Designing a nanobody against the phosphatase SixA

SixA is a bacterial enzyme that removes phosphate from phosphohistidine. The site considered here is a mostly helical surface of charged and polar side chains, together with a leucine, a proline and a tyrosine.

Target sequence: MKIYLMQHALAYSAEEDQERALNPEGIEQAKASARGIKKLGLSFDLVMTSPKRRAQQTAALIAEAVRYPYSDILTTEALLPNQSPEEVLEILQKESTDSHILVVSHLPYLENLARELMQGGDIHFENSGLTCFDMSGPRTAILEFHLKATQLAI

Starting nanobody (VHH), 124 residues: QVQLVESGGGLVQPGGSLRLSCAASGFLFDDPSLNWVRQPPGKGLEWVSGILPKLDIETYADSVEGRFTIIRDNDKKMVYLQMTSLKTEDTAVYYCAREKNGREGYGRDSQEVEGQGTQVTVSS

Co-folded model of the target and the binder:
Amino acid sequence: MKIYLMQHALAYSAEEDQERALNPEGIEQAKASARGIKKLGLSFDLVMTSPKRRAQQTAALIAEAVRYPYSDILTTEALLPNQSPEEVLEILQKESTDSHILVVSHLPYLENLARELMQGGDIHFENSGLTCFDMSGPRTAILEFHLKATQLAI
Amino acid sequence: QVQLVESGGGLVQPGGSLRLSCAASGFLFDDPSLNWVRQPPGKGLEWVSGILPKLDIETYADSVEGRFTIIRDNDKKMVYLQMTSLKTEDTAVYYCAREKNGREGYGRDSQEVEGQGTQVTVSS
């Protein structure tokens, strides 16, 4: 089982947009990351996102590029910035051991989830990057790669 | 009951422009997506473009990005495909389609065409 972590792409500030949608740079950033993911030959059995507009938009742009149906994207409050990783870890245990799972979320949530999976350490996430963990146990994983959006776009 | 009616096709020269129209009846624009798909001569259906109304984003196939624009008009219940810089490989019957709901939906590849389509022919 592999879990792929992505921080949502660049968004407006709250002063610029109350919904904090992706800004124009963020739209292009997510599209570039999606092209990179497609070039890597990645596909997903489950795509999960927080209910925040910026995360949903990011997940939809990735899903489109890899032929994942938009209507199948799982939106969950369990991926909100300040949630415990516990609920997502339980969802992962119900998935097949061959599953590839994309999680689109926020900081500090992704940092906390990554710390749980590695049993310590810190990863610095960047907008629209991709971090892949290969699951080594029920709640543990090995970091396979950590790519910035600019590295995906190449 | 949903009905989708395509129009606006025709014969154009390479480099020309066309605007396709899709009139929707019997459904709300609360659907997860609305799409343009095309069928080139002797080939299967090929996804062209989609719009995600709740998220305000538009997506395009690599072969048409930068040349085609999908446009939604909620007041008229219309979706358009503005095509520019047309090429001979754009020759196809064009359909508008909805994504299937539920687990049987496979995004762009599982979309059902419900209308008769509109023919676009790009030829010198």

Numbering is sequential along each chain and follows no antibody scheme. All structures and effects on binding come from a computer model's assessment of the interface, and none is measured.

At the start, binder Pro32, Leu52 and Leu55 gather around target Tyr70, binder Ile57 rests on target Gln57 and Leu61, and binder Trp47 and Thr59 meet target Glu64. Each mutant is made from, and compared with, the best design so far, called the parent.

1. Q: Should Glu58Asp be avoided? A: Not necessarily; it is predicted to be neutral. Binder Glu58 only grazes target Lys31, and aspartate does the same. Keeping the negative charge while shortening the side chain seems to matter little at so loose a contact. The parent stays.

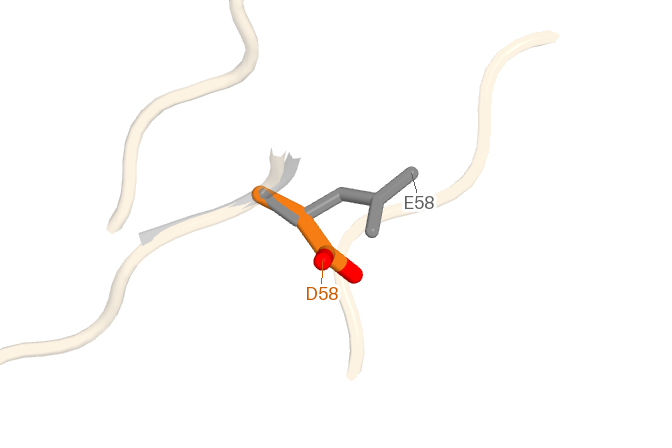
Glu58Asp, with the old side chain gray and the new one orange; target residues, blue in close-ups, are too distant to appear here. In every panel, a dashed line is a polar contact in that particular model; a bond that most other predictions lack is treated as absent in the text.

2. Q: Is Leu55Ile/Tyr106Leu a gain, a loss or neutral for binding? A: A large predicted loss. In the parent, Leu55 lies against target Gln56, Gln57 and Tyr70, and its backbone hydrogen-bonds to target Arg53 and Gln57. Binder Tyr106 just brushes target Arg67 and Pro69. The mutant cannot be placed reliably on SixA and is set aside. Isoleucine branches closer to the backbone and may fit poorly, but either mutation could contribute.

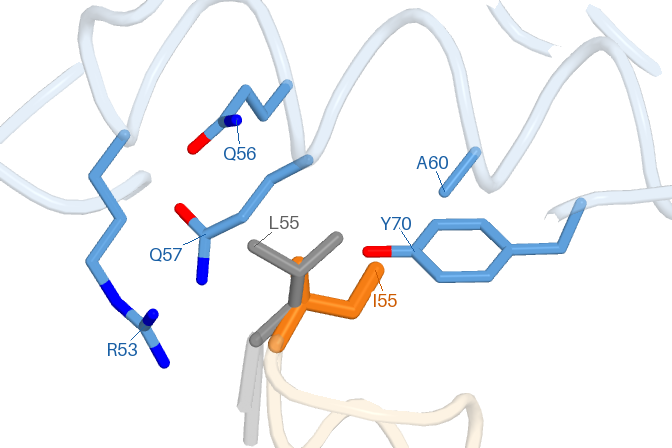
Leu55Ile with target Arg53, Gln56, Gln57, Ala60 and Tyr70.

3. Q: Does Lys100Ser/Arg103His make the nanobody bind better? A: No, it is predicted to bind worse. Binder Lys100 has only slight contact with target Ser71, as does binder Arg103 with target Asp72, and the mutant's position is uncertain. Losing positive charge near an aspartate might hurt, though such faint contacts do not establish a cause. The parent is kept.

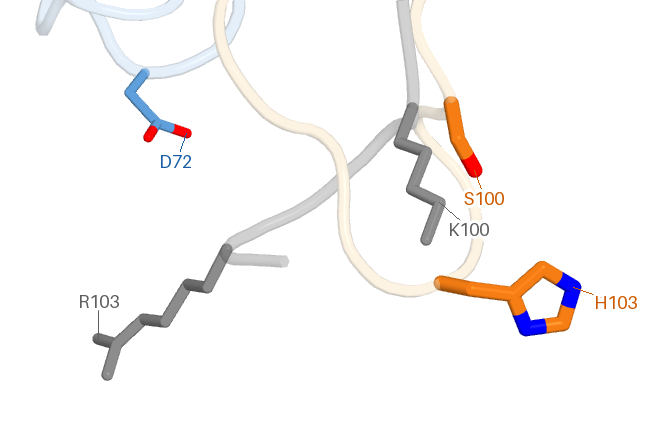
Lys100Ser/Arg103His laid onto the parent's pose, with target Asp72.

4. Q: Does Asp56Tyr/Gly105Ile rate as positive, negative or null for affinity? A: Negative, most likely, as modelled. Binder Asp56 skims target Arg53, and binder Gly105 skims target Pro69. With both replaced, no dependable complex emerges, so neither mutation is retained. Removing an acid near arginine or stiffening a glycine-containing loop could each be costly, and this pair does not separate them.

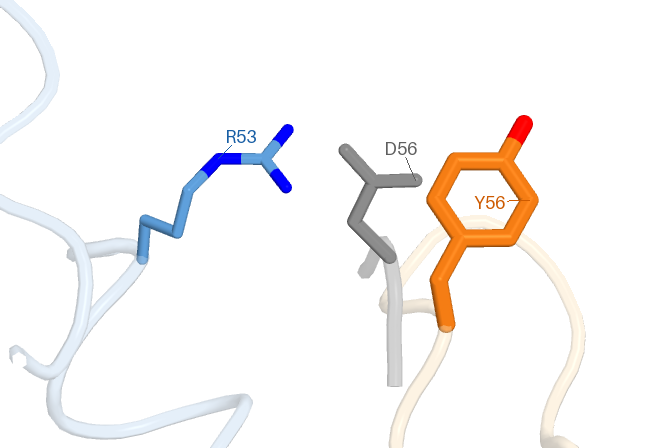
Asp56Tyr with target Arg53.

5. Q: Does Ile57Val strengthen binding? A: No, predicted binding gets weaker. Binder Ile57 sits against target Gln57 and Leu61, whereas the valine mutant has no well-defined placement. Valine keeps the branched shape but is one carbon smaller, which suggests that reaching this patch takes the full length of isoleucine. Ile57 stays.

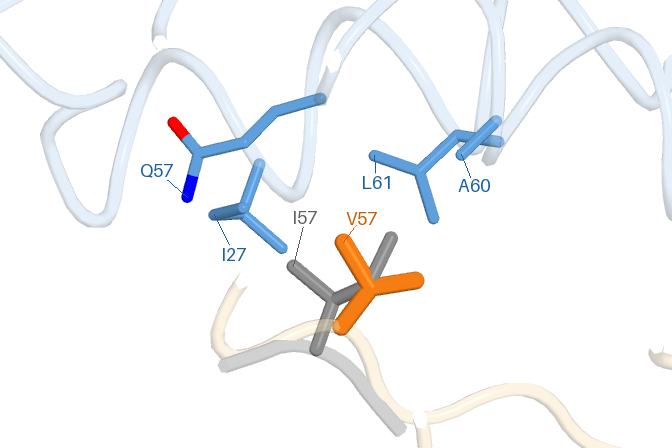
Ile57Val with target Ile27, Gln57, Ala60 and Leu61.

6. Q: Should Leu55Ala be avoided? A: Yes, binding is expected to drop. Alanine could in principle keep the backbone hydrogen bonds to target Arg53 and Gln57, but its methyl group can hardly cover target Gln56, Gln57 and Tyr70 as leucine does. The mutant's binding mode is unresolved, plausibly because that packing helps seat the loop. Leu55 is kept.

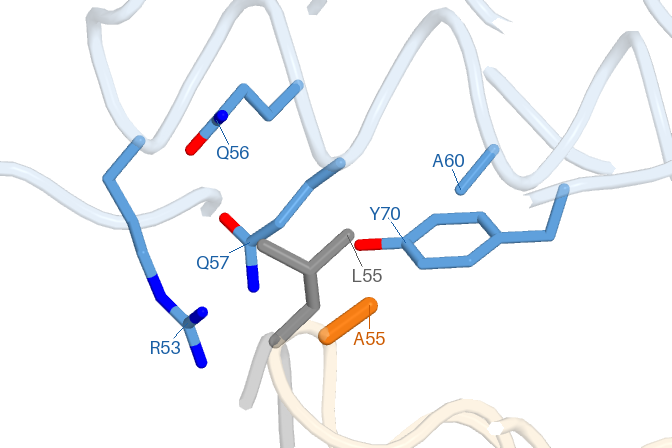
Leu55Ala with target Arg53, Gln56, Gln57, Ala60 and Tyr70.

7. Q: Which label fits Gly107Asp/Asp109Pro: gain, loss or neutral? A: Neutral, by prediction. Binder Gly107 lightly touches target Pro69, while binder Asp109 leans on target Arg67 and forms a salt bridge with it. Neither replacement keeps a consistent contact. The bridge therefore looks dispensable, perhaps because water competes well for these charges. The parent is unchanged.

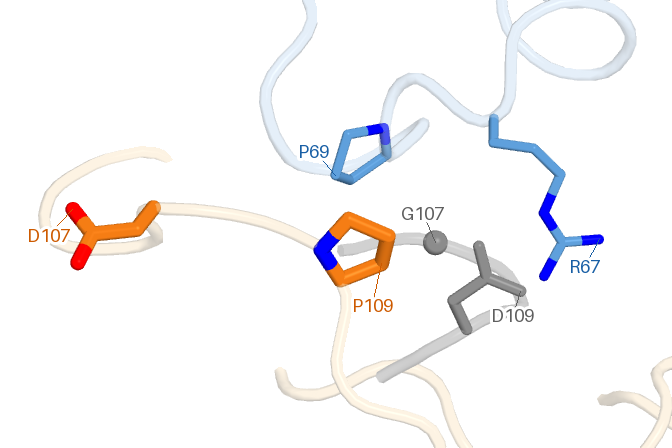
Gly107Asp/Asp109Pro with target Arg67 and Pro69, the parent laid onto the mutant's pose.

8. Q: Does Arg108Lys make the nanobody bind better? A: No, computed binding stays about the same. Binder Arg108 forms a salt bridge with target Glu64 but also lies near the positive charge of target Lys38. Lysine gives up both and merely grazes target Arg67, so lost attraction and relieved repulsion may cancel. Arg108 stays.

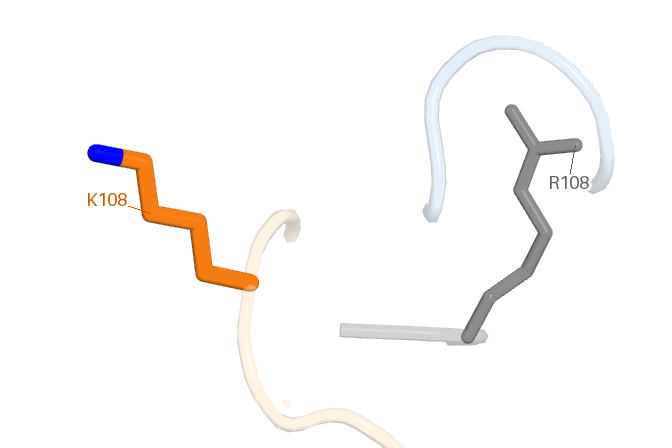
Arg108Lys, the parent laid onto the mutant's pose, with no target residue near enough to draw.

9. Q: Is Lys54Gln positive, negative or null for affinity? A: Most likely negative, according to the prediction. Binder Lys54 hydrogen-bonds to target Arg53 through its backbone, which glutamine could also do, yet the mutant finds no convincing position on SixA. The contacts do not explain this result. The parent keeps Lys54.

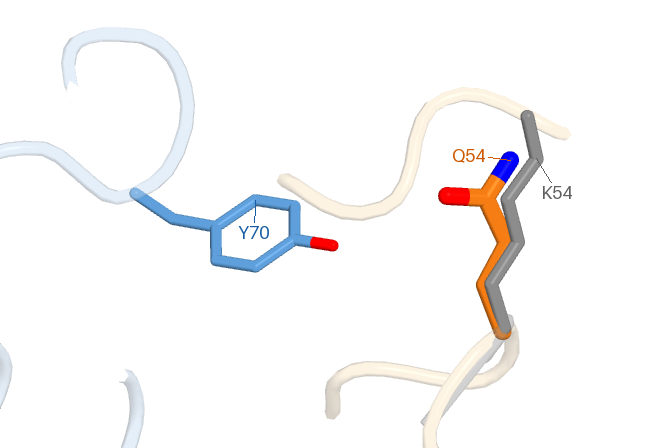
Lys54Gln with target Tyr70.

10. Q: Does Ile57Gly strengthen binding? A: No, modelled binding weakens. Glycine removes the side chain that meets target Gln57 and Leu61 and makes the backbone more flexible, and the arrangement of the complex becomes uncertain. Together with the valine result, this points to a need for nonpolar bulk here. Ile57 remains.

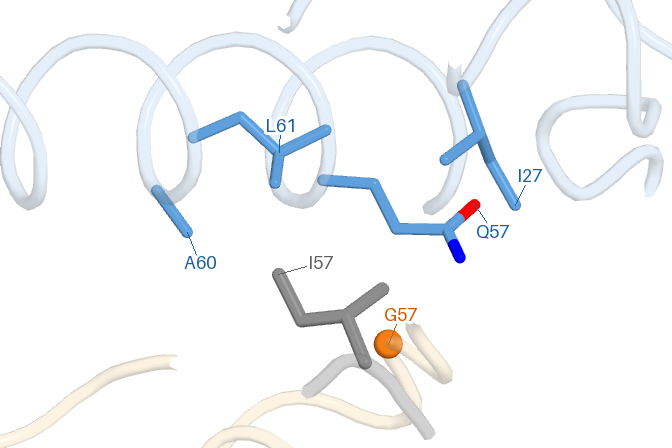
Ile57Gly with target Ile27, Gln57, Ala60 and Leu61.

11. Q: Should Leu52Ile be avoided? A: No, it is predicted to boost binding. Binder residue 52 lies against target Tyr70 before and after, so no new partner accounts for the gain. The two side chains are isomers, and the earlier branch of isoleucine may fit the ring better or steady the loop. This mutant becomes the parent.

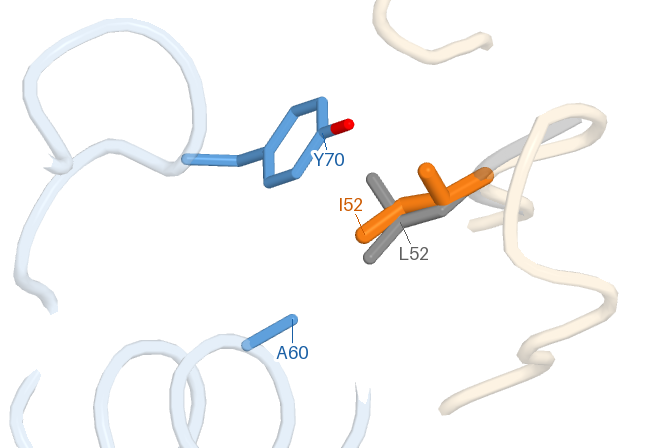
Leu52Ile with target Ala60 and Tyr70.

12. Q: Is Gly105Arg a gain, a loss or neutral for binding? A: A predicted gain. In this parent Gly105 has no lasting contact, whereas arginine reaches lightly across target Arg67, Tyr68, Pro69 and Asp72. The nanobody shifts on the target, and binder Asp56 loses a salt bridge to target Arg53. Attraction toward Asp72 or the new seating may help, though the light contacts leave the cause open. Arg105 is carried forward.

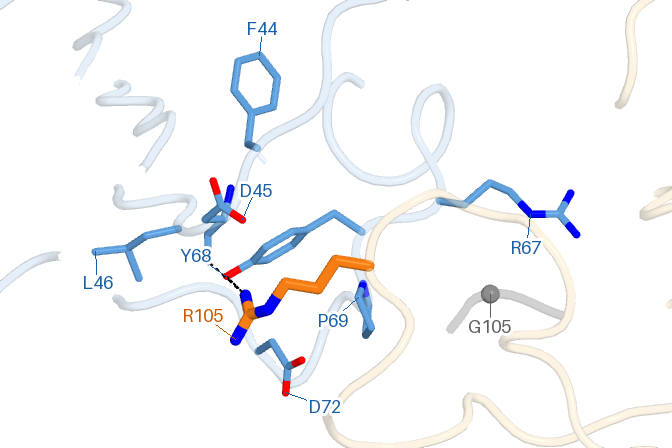
Gly105Arg with target residues including Arg67, Tyr68, Pro69 and Asp72, the parent laid onto the mutant's pose.

13. Q: Does Asp56Gly/Arg105Ala make the nanobody bind better? A: No, it is expected to bind worse. Binder residue 56 still grazes target Arg53, but Ala105 loses the arginine's light contacts. Elsewhere, binder Pro32 gains contact with target Ser71, while the backbone of binder Glu58 loses a hydrogen bond to target Lys31. Shorter reach at 105 or a looser loop at 56 could be responsible. Neither mutation is kept.

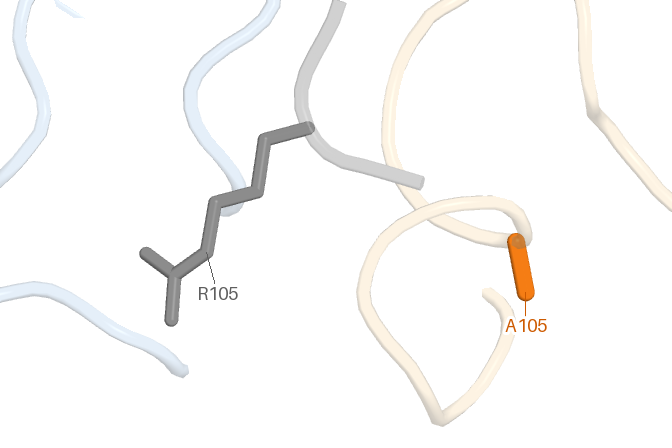
Arg105Ala, the parent laid onto the mutant's pose, with no target residue near enough to draw.

14. Q: How does Ile52Leu rate for affinity: positive, negative or null? A: Strongly negative, most likely, as computed. Leucine still meets target Tyr70, but binder Pro32 loses its contact with that residue. This reversal, now with Arg105 present, suggests that the shape at 52 influences how its neighbours settle around the tyrosine. Ile52 stays.

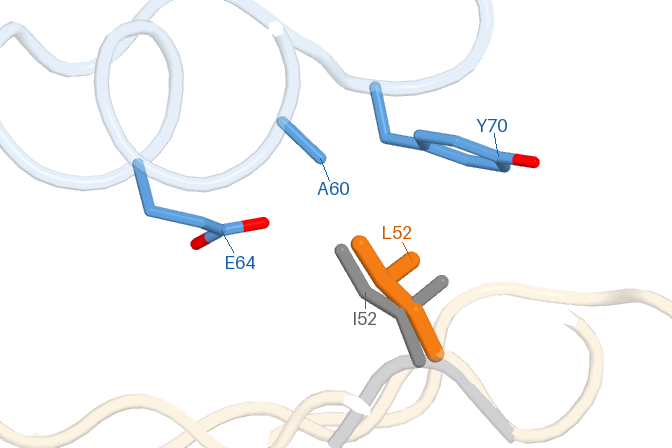
Ile52Leu with target Ala60, Glu64 and Tyr70.

15. Q: Does Ser33Lys/Gly102Met strengthen binding? A: Yes, it strengthens predicted binding. Binder Ser33 has no stable partner, whereas Lys33 forms a salt bridge with target Glu64 and lies along target Tyr70. Binder Met102 gives up glycine's faint contacts with target Pro69 and Asp72, and binder Asp56 regains its bridge to target Arg53. Lysine's hydrocarbon stem and charged tip suit a ring beside an acid, although neither mutation is tested alone. Both are carried forward.

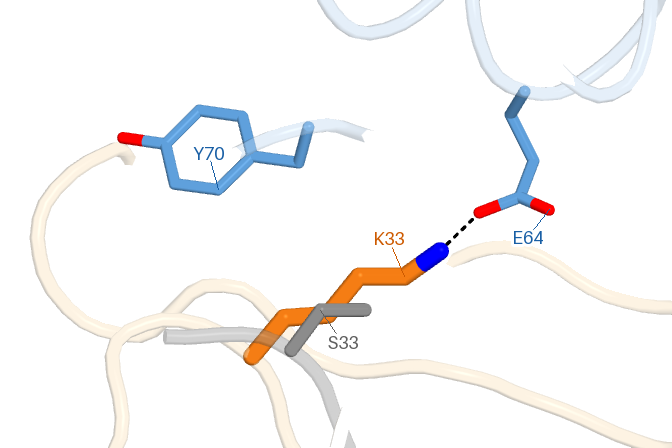
Ser33Lys with target Glu64 and Tyr70.

16. Q: Should Ile52Asn be avoided? A: Yes, predicted binding drops sharply. Asparagine still touches target Tyr70, but binder Glu99 loses its hydrogen bond to the backbone of target Ser71. A polar amide is probably a poor substitute for isoleucine against the ring. Since leucine also falls short, shape appears to matter as well as nonpolar character. The parent is kept.

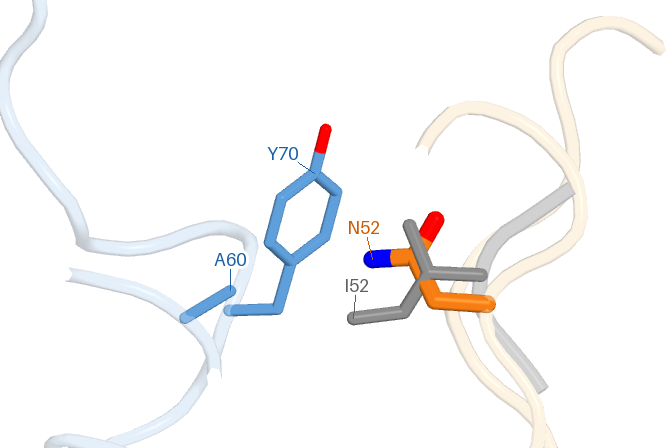
Ile52Asn with target Ala60 and Tyr70.

The best design overall is mutant 15, which carries Ser33Lys/Leu52Ile/Gly102Met/Gly105Arg relative to the start. It ranks far above the start in predicted binding, and its interface is modelled with confidence.

Final sequence: QVQLVESGGGLVQPGGSLRLSCAASGFLFDDPKLNWVRQPPGKGLEWVSGIIPKLDIETYADSVEGRFTIIRDNDKKMVYLQMTSLKTEDTAVYYCAREKNMRERYGRDSQEVEGQGTQVTVSS

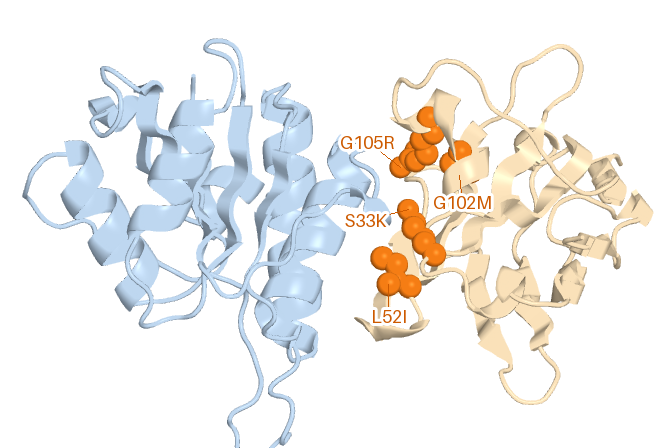
The whole final complex, with the target pale blue, the binder pale orange and the side chains that differ from the start as orange spheres.

The predictions favor a binder that surrounds target Tyr70, here with Pro32, Lys33, Ile52, Leu55 and Glu99. They prefer closely fitted nonpolar side chains at three binder positions: isoleucine at 52 against the tyrosine, leucine at 55 spanning it and target Gln56 and Gln57, and isoleucine at 57 against target Gln57 and Leu61.

Around this core, the favored design pairs binder Lys33 with target Glu64, which binder Trp47 and Thr59 also contact, and binder Asp56 with target Arg53. The binder's backbone at 54 and 55 hydrogen-bonds to that same arginine, while binder Glu99 hydrogen-bonds to the backbone of target Tyr70 and Ser71. The predictions also prefer lysine at binder position 54 and arginine at 105, for less clear reasons.

They argue against shrinking binder residues 55 or 57, placing leucine or asparagine at 52, and replacing Lys100 and Arg103 together with serine and histidine. The mutations tried at binder positions 58 and 107 to 109 make little computed difference even when a salt bridge is lost, so the predictions favor preserving the fit around target Tyr70 and Gln57 ahead of those outlying charges.